# Changing a nanobody against a bacterial HicB family protein

The surface covered by this nanobody lay across a helix, neighboring strands and their loops on the target, a bacterial HicB family protein. It was rich in aspartate and glutamate, with aromatic and aliphatic side chains among them. All structures and binding effects described here were model predictions, not experimental findings.

Target sequence: MLEYKGYVGTVEPDEGAFIGRVVGLRDVITFEGETYREVEQAFRDSIDDYLAFCAERGEQPDRTFKGRIPLRLTPEVHRRAAARAEAEGLSLNQWIAKRIEAAVARP

Starting nanobody: EVQLVESGGGVVQPGGSLRLSCVASRIISYFSSMAWYRQTPGNQRDWLATIQTVRATNYADSVKGRFTVSRDNAKNTVYLQMNSLRPEDTALYYCRDGATRYWGQGTLVTVSS

Residues are numbered sequentially along each chain, without an antibody numbering scheme. Each mutant was made from, and compared with, the best design so far, called the template.

## Ser29Tyr and Val54Ala

Set against the starting template, the Ser29Tyr/Val54Ala mutant was predicted to bind less well. In CDR1, the tyrosine rested against target Val28, which serine had only grazed. In CDR2, Ala54 kept the backbone hydrogen bond to target Asp49 but lost valine's contact with Phe53, and binder Thr53 stopped packing against Asp49. These losses may have outweighed the gain, though neither change was tested alone.

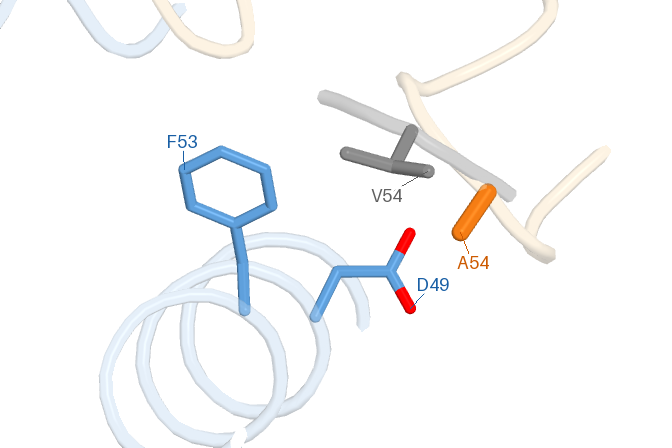
Val54Ala beside target Asp49 and Phe53, with the old side chain gray, the new one orange and target residues blue. In every panel, a dashed line is a polar contact in that particular model; a bond that most other predictions lack is treated as absent in the text.

## Asn58Gln and Arg96Lys

The binder with Asn58Gln and Arg96Lys underperformed the template by far in the prediction and could not be placed reliably. Asn58 in CDR2 had hydrogen-bonded to the backbone of target Glu32, and Arg96 in CDR3 had formed a salt bridge with Asp14. Both changes preserved chemical character but altered reach, so either link may have required precise geometry.

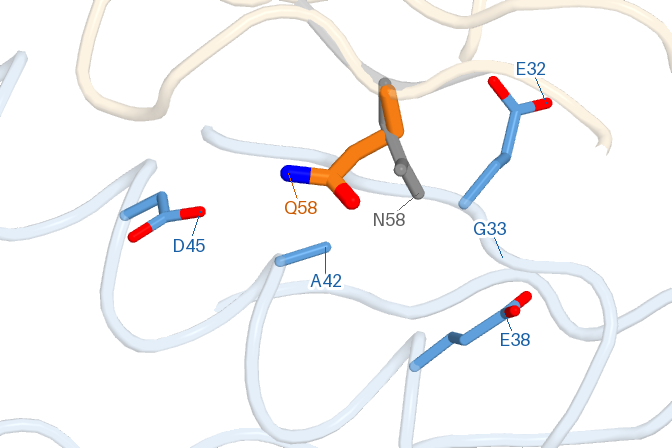
Asn58Gln, laid onto the template's pose, near target Glu32, Gly33 and Asp45.

## Ala56Arg

The model suggested that Ala56Arg left affinity much lower than before, with no dependable pose. Ala56 in CDR2 had sat against Asp45 and Asp49 on the target helix. Although arginine complemented their charge, there was probably no room for it.

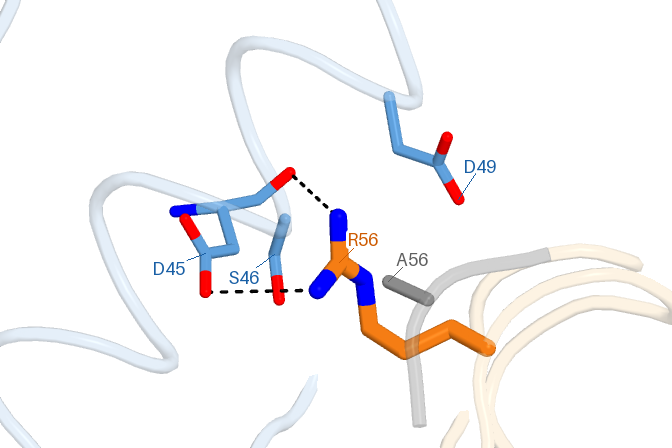
Ala56Arg with target Asp45, Ser46 and Asp49.

## Tyr30Arg, Phe31Tyr and Val54Ala

The predicted affinity of the Tyr30Arg/Phe31Tyr/Val54Ala mutant came out ahead, and it became the template. In CDR1, Arg30 retained tyrosine's packing on target Phe53 while adding salt bridges to Asp27 and Glu59 and a hydrogen bond to the Gln60 backbone. Tyr31 lost phenylalanine's contact with Asp27 but stayed against Ile29, Tyr50 and Phe53, and its hydroxyl allowed a hydrogen bond to Asp49. This time Ala54 still touched Phe53.

Binder Gln52 and Arg45 also gained contacts, while Ser33 and Trp47 lost some. Adding polar partners for acidic residues while preserving aromatic packing plausibly helped, but no single change could be credited.

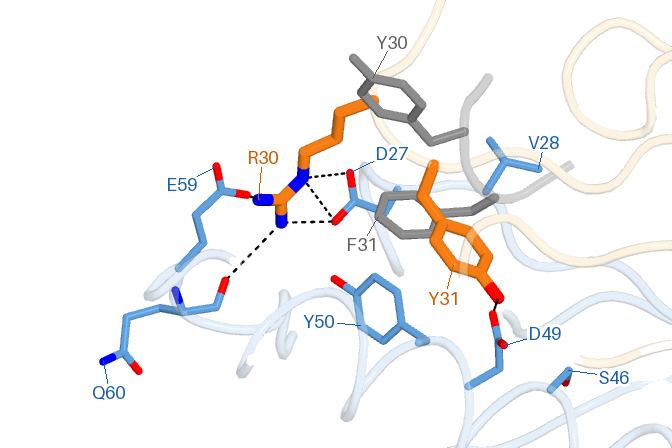
Phe31Tyr and Tyr30Arg among target Asp27, Asp49, Tyr50, Glu59 and Gln60.

## Tyr31His

Tyr31His versus the template: the mutant was predicted to bind far more weakly, and its placement was uncertain. The smaller, more polar histidine probably could not both fill the space beside target Ile29, Tyr50 and Phe53 and reach Asp49, as tyrosine had.

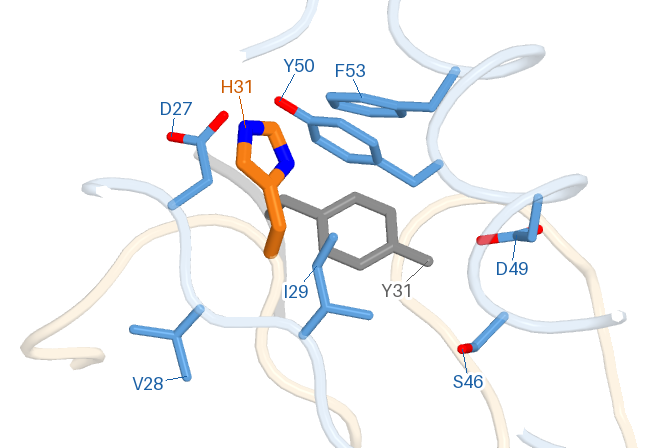
Tyr31His with target Ile29, Asp49, Tyr50 and Phe53.

## Ser32Asn

Ser32Asn yielded a binder expected to grip the target more firmly, and the change was carried forward. In the template, this CDR1 serine had no stable contact, and asparagine merely brushed target Val28. Binder Arg101 gained packing on Ile19, while Arg45 lost a backbone hydrogen bond to Glu15. These small shifts did not clearly explain the gain.

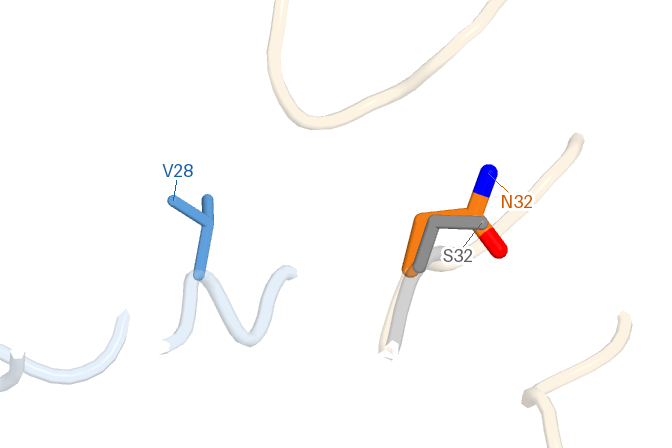
Ser32Asn next to target Val28.

## Thr53Ile

The Thr53Ile mutant's modelled binding was about the same as the template's, so threonine stayed. Both CDR2 residues lay against target Phe53 and hydrogen-bonded to Asp49 through their backbone, suggesting that the threonine hydroxyl was dispensable.

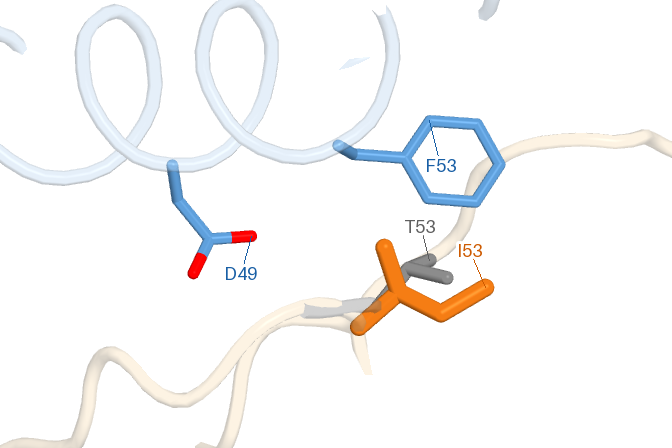
Thr53Ile beside target Asp49 and Phe53.

## Thr50Asn, Ala54Ser and Gly98Lys

The binder carrying Thr50Asn, Ala54Ser and Gly98Lys was predicted to fall far short of the template. In CDR3, where glycine had scarcely reached target Thr30, Lys98 packed against Ile19, Thr30 and Glu32 and formed a salt bridge with Glu32. Ser54 still engaged Asp49 and Phe53.

However, Asn50 in CDR2 lost threonine's hydrogen bond to Glu32. Binder Ser33 also lost its bond to Thr30, Arg30 left Phe53, and Trp47 left Gly33. The new salt bridge apparently could not offset this wider loosening.

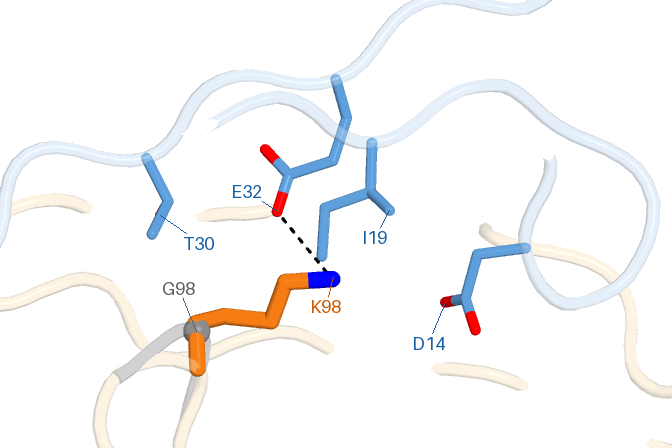
Gly98Lys with target Asp14, Ile19, Thr30 and Glu32.

## Arg30Phe, Ala56Arg and Asn58His

The model suggested that Arg30Phe, Ala56Arg and Asn58His together left affinity far lower, and it found no convincing pose. Phenylalanine could not reproduce Arg30's salt bridges to target Asp27 and Glu59, and histidine put Asn58's bond to the Glu32 backbone at risk. Ala56Arg had already been damaging alone, so the cost of the other changes remained unknown.

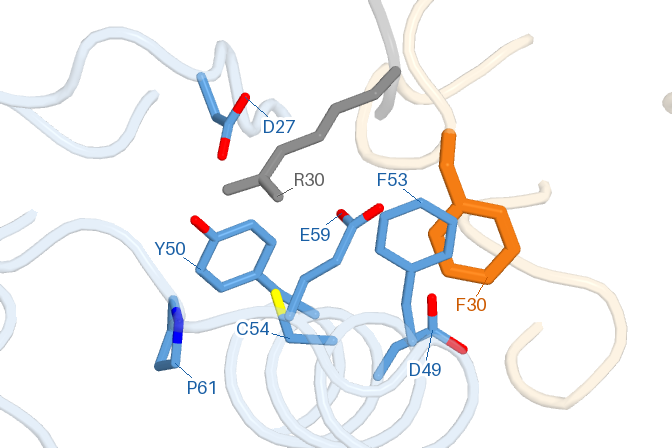
Arg30Phe, laid onto the template's pose, near target Asp27, Tyr50, Phe53 and Glu59.

## Ile28Thr and Arg101Ser

The computed affinity of the Ile28Thr/Arg101Ser mutant came out ahead, making it the new template. Position 28 in CDR1 had no consistent target contact before or after. In CDR3, Ser101 gave up arginine's salt bridge with target Glu12 and its packing on Ile19.

Meanwhile, binder framework residues Tyr37 and Arg45 engaged target Glu15 as Trp103 withdrew from it. The framework may have settled more favorably, but the contacts explained the gain only partly.

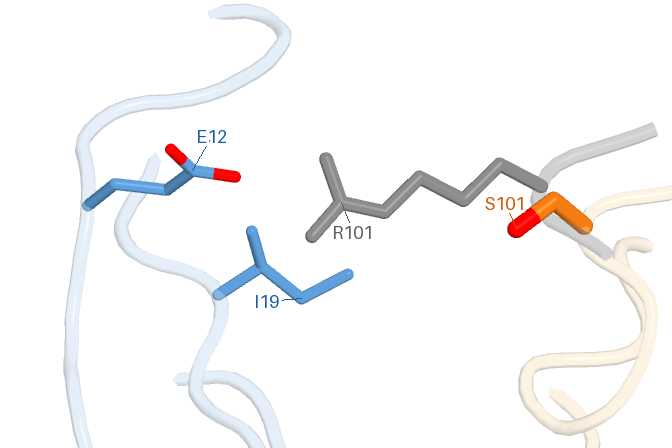
Arg101Ser with target Glu12 and Ile19.

## Tyr31His, Thr53Arg and Arg96Phe

Compared with the template, the Tyr31His/Thr53Arg/Arg96Phe mutant was predicted to bind much more weakly. His31 touched only target Tyr50, losing tyrosine's other packing and its hydrogen bonds to Asp49 and the Ser46 backbone. Arg53 preserved threonine's contacts, whereas Phe96 lost the salt bridge to Asp14. Binder Arg30 also shed contacts, and gains at Ser33 and Arg55 evidently did not compensate. Given its earlier result, Tyr31His alone could have accounted for the decline.

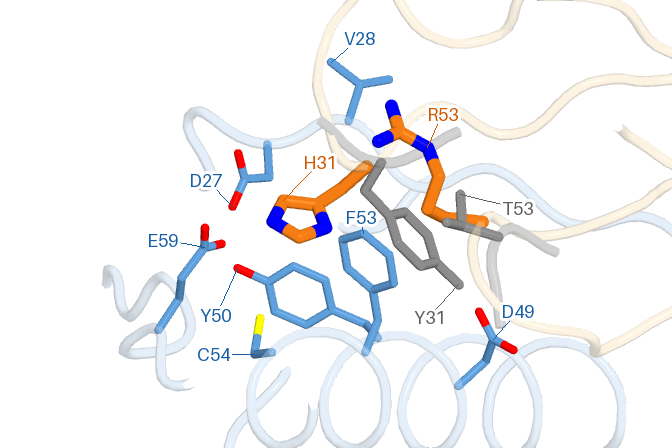
Tyr31His and Thr53Arg near target Asp49, Tyr50 and Phe53.

## Tyr31Glu, Ala56Phe and Gly98Phe

Tyr31Glu, Ala56Phe and Gly98Phe yielded a binder with a far weaker predicted grip and no settled position. Glutamate would have put a negative charge beside target Asp49, in place of a well-packed ring. The phenylalanines added bulk where Ala56 had lain against Asp49 and Gly98 had skimmed Val28 and Thr30. Repulsion, crowding or both could have been responsible.

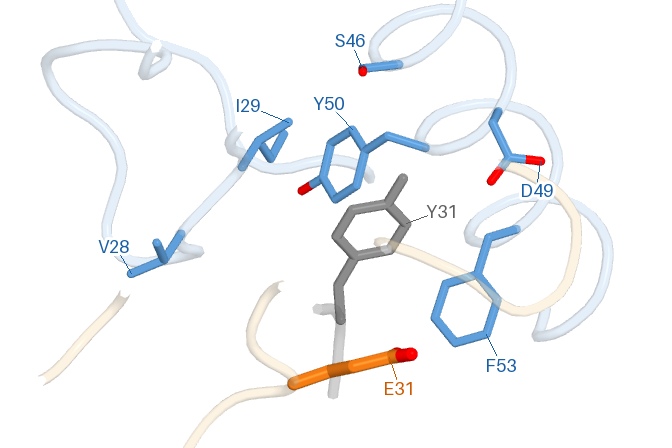
Tyr31Glu among target Ile29, Ser46, Asp49, Tyr50 and Phe53.

## Ala35Tyr, Ala54Phe and Ala99Trp

Set against the template, the Ala35Tyr/Ala54Phe/Ala99Trp mutant showed far inferior computed binding, without a trustworthy pose. Ala35 in CDR1 had lightly touched target Glu32, Ala54 had packed against Asp49 and Phe53, and Ala99 in CDR3 against Val28. At least one of the large rings probably did not fit.

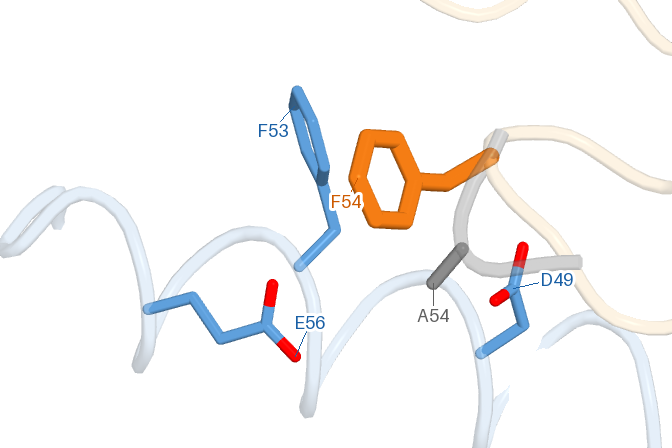
Ala54Phe beside target Asp49, Phe53 and Glu56.

## Tyr31Ser and Arg55Asn

The binder with Tyr31Ser and Arg55Asn was predicted to trail the template by a wide margin. Ser31 still touched target Tyr50 and Phe53 but lost Ile29 and the hydrogen bonds to Ser46 and Asp49. In CDR2, Asn55 kept arginine's backbone bond to Asp49. Position 31 was therefore the likelier cause: a hydroxyl on so short a side chain seemed no substitute for tyrosine.

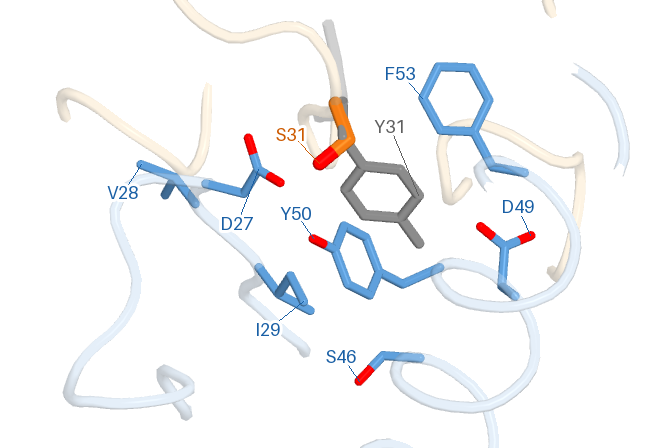
Tyr31Ser with target Ile29, Ser46, Asp49, Tyr50 and Phe53.

## Ser33Lys

The model suggested that Ser33Lys left affinity far below the template's, and the binder's placement became unreliable. Ser33 in CDR1 had hydrogen-bonded to target Thr30. Despite the nearby acidic Glu32, lysine was probably too long for this close approach to the strand.

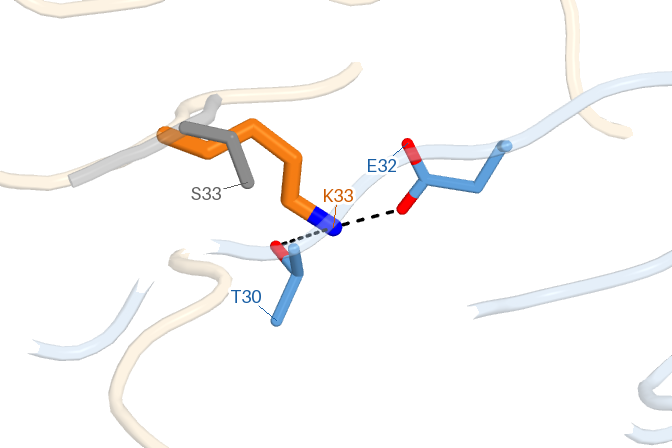
Ser33Lys near target Thr30 and Glu32.

## Tyr31Gly and Gly98Ser

The expected affinity of the Tyr31Gly/Gly98Ser mutant came out far behind. Gly31 lost tyrosine's hold on the target helix and only grazed Val28, Ile29 and Thr30. Ser98 gained hydrogen bonds to target Arg21 and Glu32, and binder Ala99 also bonded to Arg21, while Arg45 lost its bond to Glu15. The CDR3 gains apparently could not make up for removing the ring.

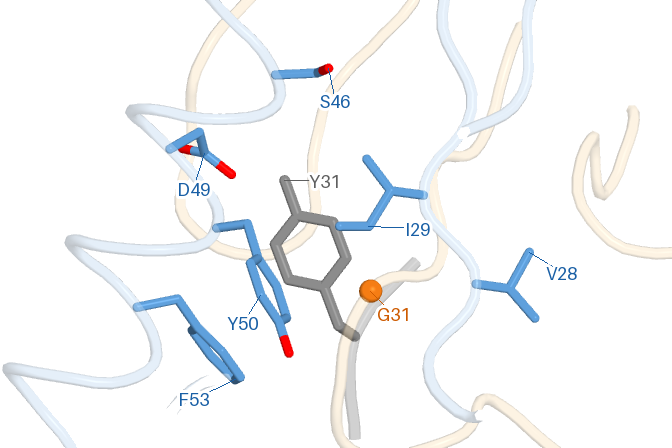
Tyr31Gly with target Val28, Ile29, Asp49, Tyr50 and Phe53.

## The resulting nanobody

The best design carried Ile28Thr, Tyr30Arg, Phe31Tyr, Ser32Asn, Val54Ala and Arg101Ser. It was predicted to bind far better than the starting nanobody, with a confidently modelled interface.

Final sequence: EVQLVESGGGVVQPGGSLRLSCVASRITSRYNSMAWYRQTPGNQRDWLATIQTARATNYADSVKGRFTVSRDNAKNTVYLQMNSLRPEDTALYYCRDGATSYWGQGTLVTVSS

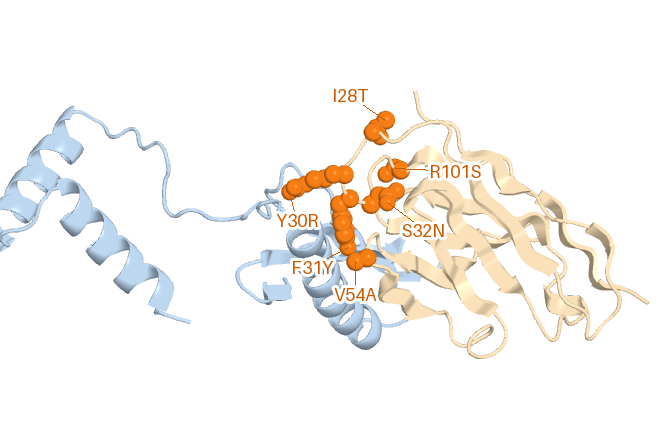
The whole final complex, with the target pale blue, the binder pale orange and side chains that differ from the start as orange spheres.

## What this target wants from a binder

The predictions favored tyrosine at binder position 31, packed against target Ile29, Tyr50 and Phe53 and hydrogen-bonded to Asp49 and Ser46. Every mutant that replaced this tyrosine fared far worse. Beside it, arginine at position 30 suited target Asp27 and Glu59.

Binder residues 53 to 56 held target Asp49 through their backbone. Position 53 tolerated threonine or isoleucine, and the best design had alanine at 54 and 56. Short polar side chains at binder Ser33, Thr50 and Asn58 bonded to target Thr30 and Glu32, while Arg96 paired with Asp14, although of these only Ser33 was tested alone. Binder Asn32 was favored for unclear reasons, and Arg101's salt bridge appeared expendable.

The predictions argued against shrinking position 31, putting long side chains at 33 or 56, or replacing several small interface residues with aromatic rings. Even on this acidic surface, added positive charge seemed useful only where it had room and left neighboring contacts intact.